The target is an AhpC/TSA family protein from Mesonia.

Target sequence: MRYLFIISFFLTACYSITAQNEVFKTNIQLIELEELKEEIFESEKEYKIAFIFNQFCPASRDIFPDLDKLYKNSIQKNFELFIISETKEKNKEDLKDHLFYYGYEEPFYILKDKPLLGFLKKTIQSICEGCDFKEMGYSSFIIFNKNNEVVVQTNYNHTEEELVSILEKYMQ

Starting binder sequence: MSNLEYLETYTNKDDDRVDLYRDPDTGDLYADAEAPDGESATLKKDGDDFVVMPDGAPEYEDADDDELLERFEEYAQ

Folding the sequences together gives this model.
């Protein structure tokens, strides 16, 4: 059974490389803004949660562990989580290290062809025409119900405790 | 800013006006970008990337614009 031992050894080495690549592949997806909008609106989950993340924003860094914990503790998964990063496509390796630290396994989106100006404004307006982007910032959540109606729009004045309390209601 | 050499103006995929300049003293490359709604920024070439200048530095607008980067590389000496 020499081929089985060689294949097993090779698979072990590939598994180590694949595990690193799998974290990269499963956690970061490059997507166009219109495609992201379609994915959110086509989701048949009871709730769809869009989160605008920036790893250099203290508010984003502070809420992300709580979000990850809520996700991992959720039993029903009555929601779909759409985390959208401002991170440059070329800098996705730095984002990967952050996601690896938490072992985050869900898709994490980087927008292809980001607008040169007004990322927050254009992203929020695209996925949520009625949202008040001026009161929203990084670490903002938009929660849609099954019919794509906005049921929650957070703002920059929400405390971390308030954000967690909101998320607990929708991440069952 | 006062002695910058004008290089080129183009309209990008988002209909922003982008004006390119070179500092003849340092060789540094700059872009003044203005969106149709009046939102604007000055960008400086920084290696094979760019940064928002200078009062925009606290803004972590992590734009990735291949068209701008290609033009910066074309004008780099």
């Amino acid at each position: 059974m020499r081929y089985l031992f060689i294949i097993s050894f090779f698979l072990t080495a590939c598994y180590s490389i694949t595990a690193q690549n799998e974290v990269f592949k499963t956690n970061i997806q490059l997507i166009e803004l219109e495609e992201l909008k379609e994915e959110i609106f086509e989701s048949e989950k009871e709730y769809k949660i869009a989160f605008i993340f920036n790893q250099f924003c203290p508010a984003s860094r502070d809420i992300f562990p709580d979000l990850d914990k809520l996700y991992k503790n959720s039993i029903q998964k009555n929601f779909e989580l759409f985390i959208i990063s401002e991170t440059k496509e070329k800098n996705k390796e730095d984002l990967k290290d952050h996601l690896f630290y938490y072992g985050y396994e869900e898709p994490f989106y980087i927008l292809k062809d980001k607008p040169l100006l007004g990322f927050l404004k254009k992203t929020i307006q695209s996925i949520c025409e009625g949202c008040d982007f001026k009161e929203m910032g990084y670490s903002s959540f938009i929660i849609f119900n099954k019919n794509n109606e906005v049921v929650v729009q957070t703002n920059y004045n929400h405390t971390e405790e308030e954000l967690v309390s909101i998320l607990e209601k929708y991440m069952q | 800013m006062s002695n910058l050499e004008y290089l080129e103006t183009y309209t990008n995929k988002d209909d922003d006006r982008v004006d390119l300049y070179r500092d003849p003293d340092t060789g540094d490359l700059y872009a003044d970008a203005e969106a149709p709604d009046g939102e604007s920024a000055t960008l400086k070439k920084d290696g094979d990337d760019f940064v928002v200048m200078p009062d925009g530095a606290p803004e972590y607008e992590d734009a990735d614009d291949d068209e701008l980067l290609e033009r910066f590389e074309e004008y780099a000496q």

Every structure and outcome here is a computed view of the interface, not a laboratory result.

The first round makes the substitution A33Y in the binder's third strand, where the alanine rests against target L117. For the A33Y variant, the predicted affinity declines sharply. No reliable bound arrangement emerges, which suggests that a space suited to a methyl group cannot hold a phenol ring. The starting design remains the running best.

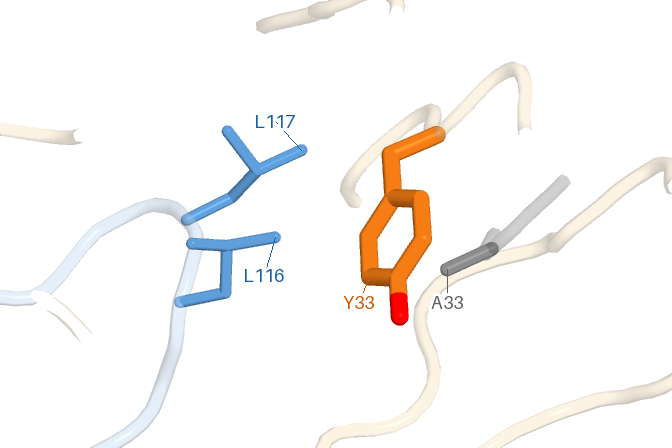
A33Y is shown near target L116 and L117, with the old side chain in gray, the new one in orange and target residues in blue. The close-ups each come from a single predicted structure, whose polar contacts are dashed; the text follows the consensus of the predictions, so the two can differ.

Round two tries K13Y in a binder loop. The lysine lies against target D113 and hydrogen bonds to the backbone of D113 and K114. With K13Y, predicted binding goes down, and the substitution is dropped. The variant's placement is uncertain, but a rigid ring may be unable to reach the backbone groups that a flexible lysine can.

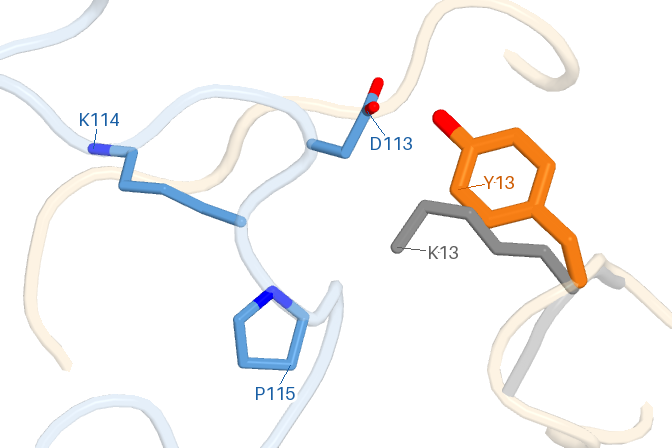
K13Y is shown near target D113, K114 and P115, with the variant laid onto the earlier design's pose.

Round three brings L43W+D62E. Binder L43, in the fourth strand, touches target L116. Binder D62, in the first helix, lies along target E86, T87 and K88, forms a salt bridge with K88, and makes backbone-mediated hydrogen bonds with E86, K88 and K114. The L43W+D62E variant is predicted to bind the target better and becomes the running best.

W43 stays on L116, while E62 gives up the K114 bond and the salt bridge and gains a hydrogen bond to target N91. Binder D16 now meets target L117, and binder D48 and D49 engage target K90, although binder K13 and D14 lose some packing. Both a broader nonpolar surface and a longer polar reach could help, and this round cannot separate them.

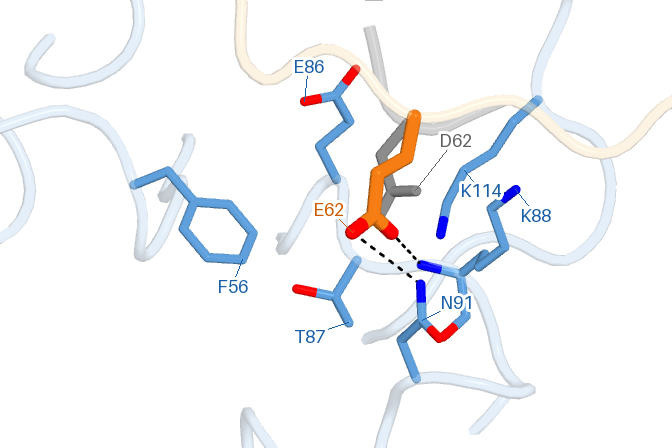
D62E is shown among target F56, E86, T87, K88, N91 and K114.

Round four applies E62D alone, shortening the glutamate that lies along target E86 to K88 and bonds to N91. E62D likely makes a poorer binder than the running best. The aspartate still touches K88 but sits close to the negative charge of E86, and binder D66 similarly approaches target D113. In this particular background, the extra methylene appears to place the acid more favorably, so W43 and E62 both carry forward.

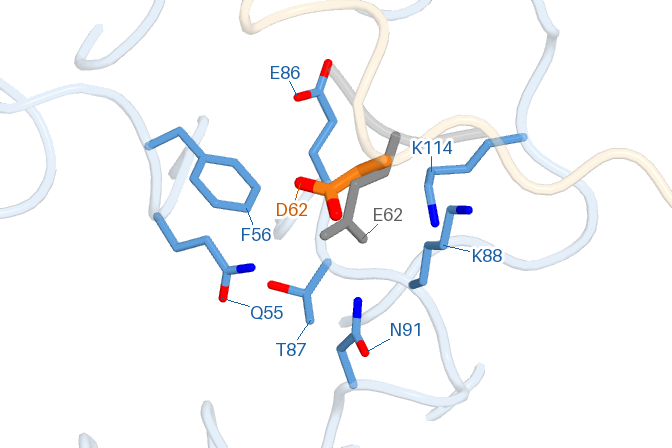
E62D is shown with target residues including E86, T87, K88 and N91.

Round five makes A63E at the neighboring loop position, where the alanine touches target L116 and bonds through its backbone to target K88. If the binder takes on A63E, its engagement with the target will likely be severely impaired. No dependable complex is predicted. A plausible cause is the cost of pushing a larger, charged group against a leucine, and the alanine is kept.

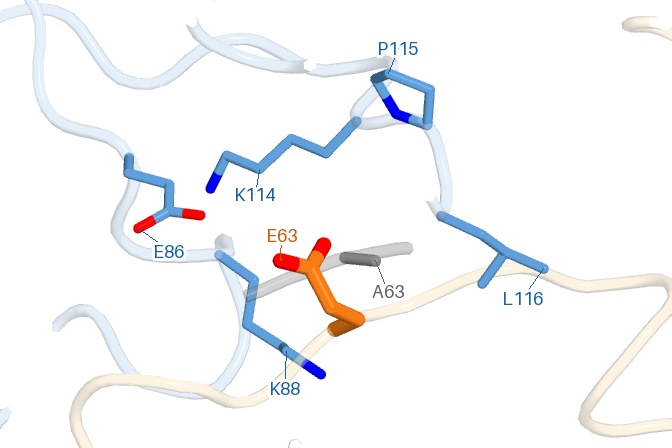
A63E is shown near target K88, P115 and L116, with the variant laid onto the earlier design's pose.

Round six places A41W in the fourth strand, where the alanine only grazes target L117. The A41W variant shows greatly reduced binding in the prediction and is set aside. It cannot be placed on the target with confidence. Light contact need not mean spare room, and the indole may simply be too large for this spot.

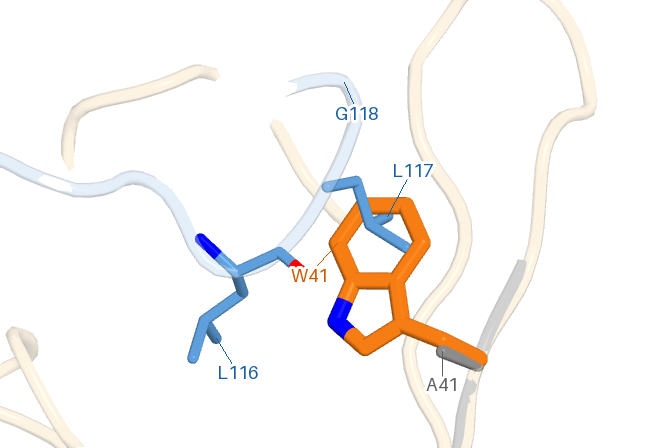
A41W is shown near target L116, L117 and G118, with the variant laid onto the earlier design's pose.

Round seven tests V18Y in the second strand, at a valine in marginal contact with target L116. For the V18Y variant, the computed affinity falls steeply, so the valine stays. There is no trustworthy bound structure to inspect, but tyrosine could either crowd the target's loop or disturb the binder's own packing.

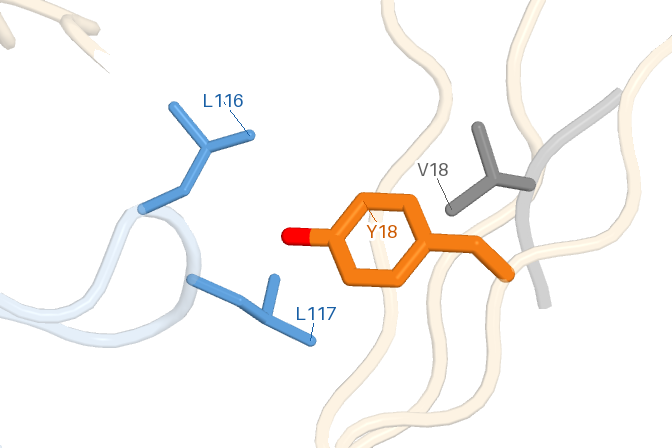
V18Y is shown near target L116 and L117.

Round eight makes A33I, again replacing the alanine that rests on target L117. Here predicted binding goes far down, no convincing complex forms, and A33 is retained. Isoleucine is wholly nonpolar and would ordinarily suit a leucine partner, so the result, taken with that of tyrosine, points to size as the likely difficulty.

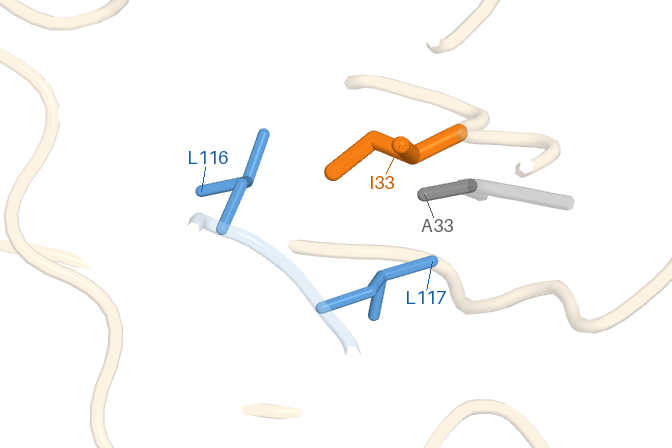
A33I is shown near target L116 and L117.

Round nine shortens two binder acids with E39D+E62D. E39, in the fourth strand, hydrogen bonds to the backbone of target G118, while E62 engages target E86 to K88 and N91. The E39D+E62D variant is predicted to bind the target worse, and neither change is kept. D39 only brushes L117 and G118, and D62 loses the N91 bond and again lies near the like charge of E86. Lost reach at position 39 may matter, but E62D is already unfavorable by itself in this background.

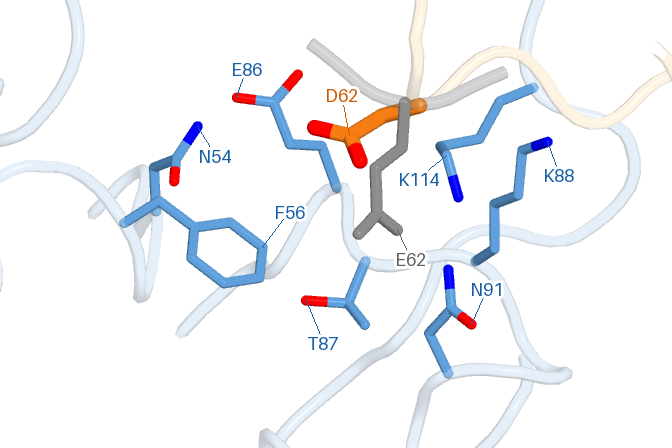
E62D is shown with target residues including E86, K88, N91 and K114.

Round ten introduces D64Y at a binder loop residue whose backbone hydrogen bonds to the backbone of target K114. D64Y likely gives a better binder than the running best. The backbone bond survives, and the tyrosine now also lies against K114, while binder E62 gains contact with target F56. An aromatic ring can cover the hydrocarbon stem of a lysine, which may explain the gain. The running best now carries L43W+D62E+D64Y.

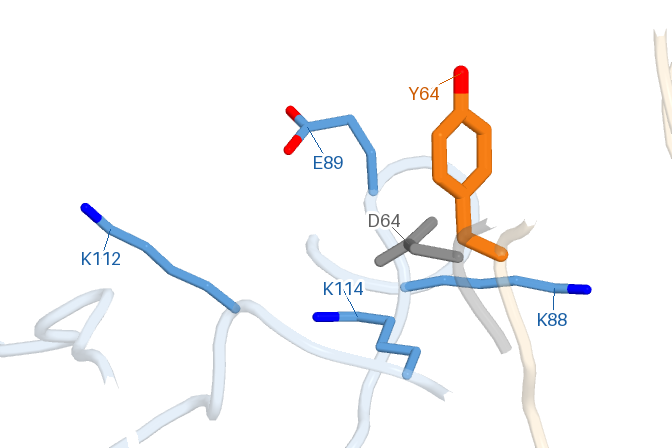
D64Y is shown near target K88, E89, K112 and K114.

Round eleven makes D49G in the fifth strand, where the aspartate forms salt bridges with target K88 and K90. If the binder takes on D49G, its hold on the target is expected to be greatly weakened. Glycine makes no lasting contact, and neighboring binder F50 loses both its backbone bond to K88 and its contact with target L116. Lost charge pairing, perhaps with a loosened strand, is the probable cause. D49 is retained.

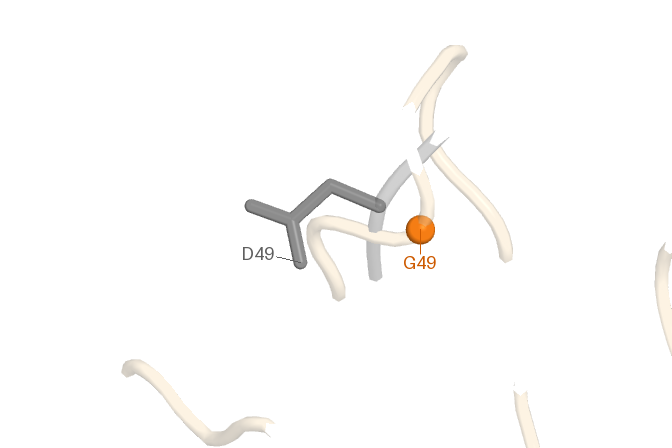
D49G is shown with the old binder laid onto the new pose and no target residue close enough to draw.

Round twelve tries A33R at the alanine facing target L117. The A33R variant shows much weaker predicted binding, has no well-defined position on the target, and is discarded. Aromatic, branched and charged replacements now share one outcome, so a shortage of room is the simplest inference.

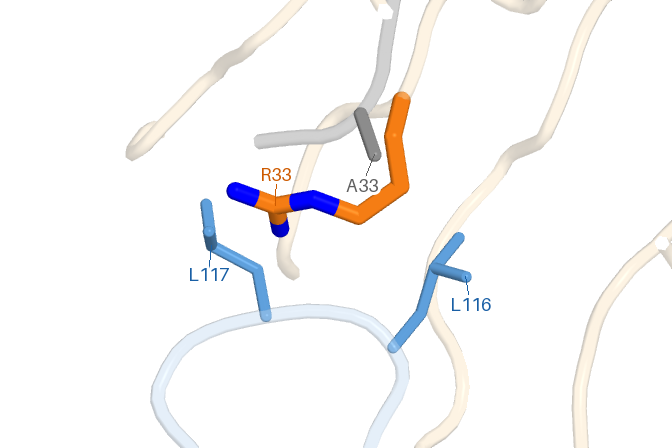
A33R is shown near target L116 and L117.

Round thirteen combines D65M+L68F. Binder D65, in a loop, and L68, in the second helix, both touch target L116. For this variant, the modelled affinity declines markedly, and the pair is rejected. F68 still meets L116, but M65 finds no stable partner, and binder F50 loses its contacts with target K88 and L116. The packing around L116 seems to be disturbed, though either substitution could be responsible.

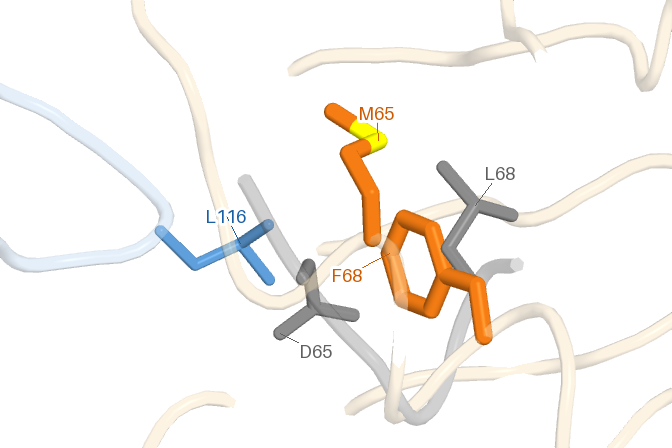
D65M+L68F is shown around target L116.

Round fourteen makes E62D, now with Y64 in place. The glutamate lies against target F56, E86, T87 and K88 and has hydrogen bonds with E86, K88 and N91. With this substitution, predicted binding goes up, and the variant becomes the running best.

D62 keeps the bonds to N91 and the K88 backbone, adds one to target Q55, and still rests on F56, E86 and T87, without the close like-charge approach seen earlier. Only position 64 distinguishes this comparison from round four. Tyrosine there may seat the binder so that the shorter acid fits among its polar partners, a reminder that a residue's value can depend on its neighbors.

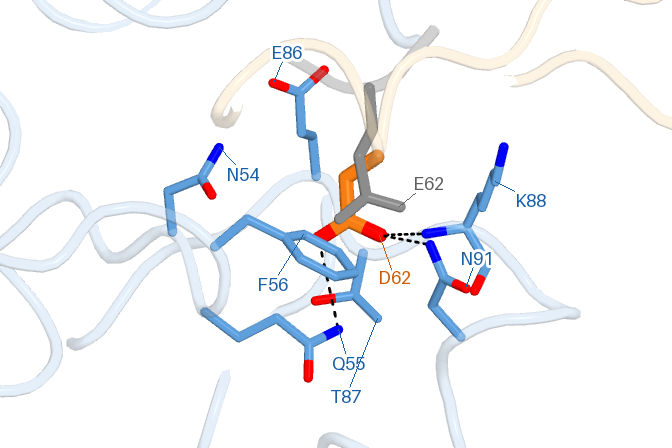
E62D is shown among target N54, Q55, F56, E86, T87, K88 and N91.

Round fifteen applies E34D to a third-strand glutamate that just brushes target L117. The E34D variant is predicted to bind the target far worse, so E34 stays. The aspartate touches L117 just as lightly, and the local contacts do not explain the result. Farther away, binder E59 and E61 lose backbone bonds to target N54 and N91, and the salt bridge to target K90 passes from binder D48 to D49, which may reflect a broader shift.

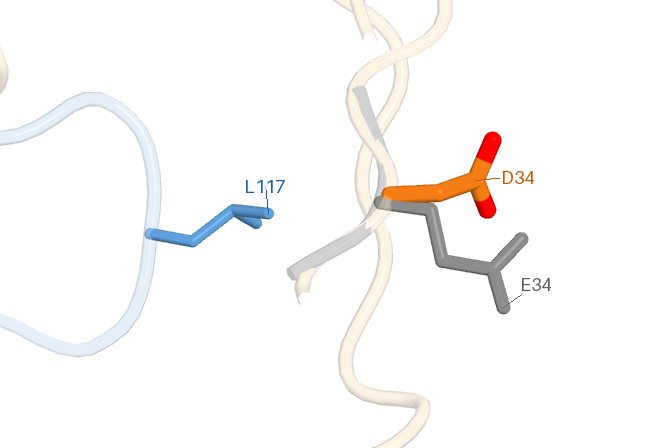
E34D is shown near target L117, with the old binder laid onto the new pose.

Round sixteen makes D62Y, replacing the aspartate that bonds to target Q55, N91 and the K88 backbone. D62Y likely yields a much poorer binder than the running best and is not kept. The tyrosine merely leans on K88, and binder E39 and W43 lose their packing against target L117. The site appears to need a compact hydrogen-bond acceptor, which a bulky ring imitates poorly.

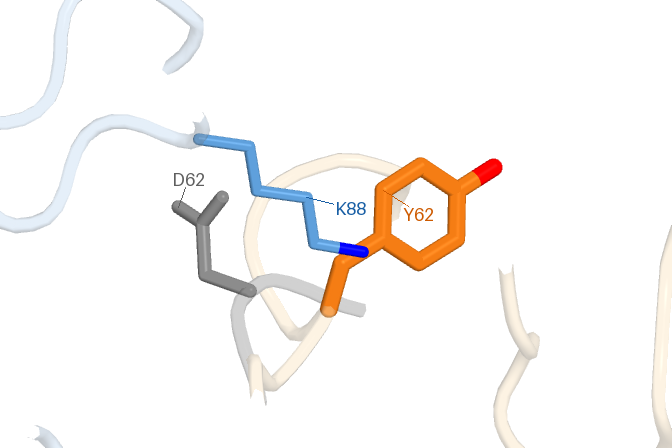
D62Y is shown near target K88, with the old binder laid onto the new pose.

The overall best is the design from round fourteen. It differs from the start by L43W+D64Y, with position 62 back at aspartate, and is predicted to bind far better than the start through a confidently modelled interface.

Final binder sequence: MSNLEYLETYTNKDDDRVDLYRDPDTGDLYADAEAPDGESATWKKDGDDFVVMPDGAPEYEDAYDDELLERFEEYAQ

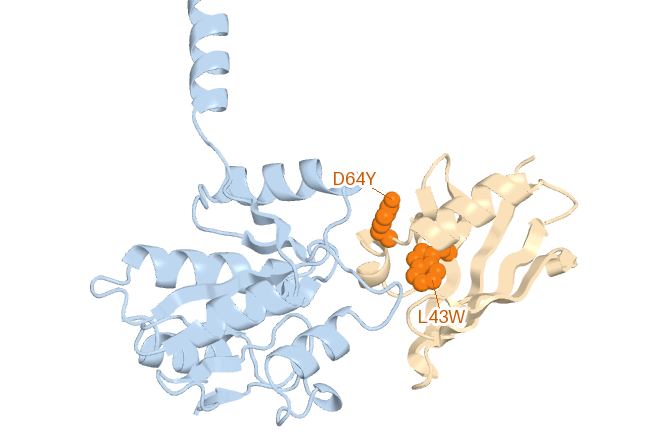
The whole final complex is shown with the target in pale blue, the binder in pale orange and the L43W and D64Y side chains as orange spheres.

The predictions favor a binder that fits closely around the target's L116 and L117 without crowding them. Binder W43 and F50 supply aromatic surface there, although the separate benefit of W43 is not established. Binder positions 33, 41 and 63 do best as alanine, and 18 as valine, among the residues tried.

Around this nonpolar center, the predictions favor well-placed polar groups on the binder: an acid at 49 for target K88 and K90, and a carboxylate at 62 for target N91 and the K88 backbone. Tyrosine at 64 is favored beside a target lysine, K88 in the final complex, and with it present, aspartate is preferred to glutamate at 62 and also reaches target Q55. The changes to avoid are added bulk at binder positions 18, 33, 41 and 63, tyrosine at 13 or 62, removal of the side chain at 49, shortening of E34, and the pair D65M+L68F.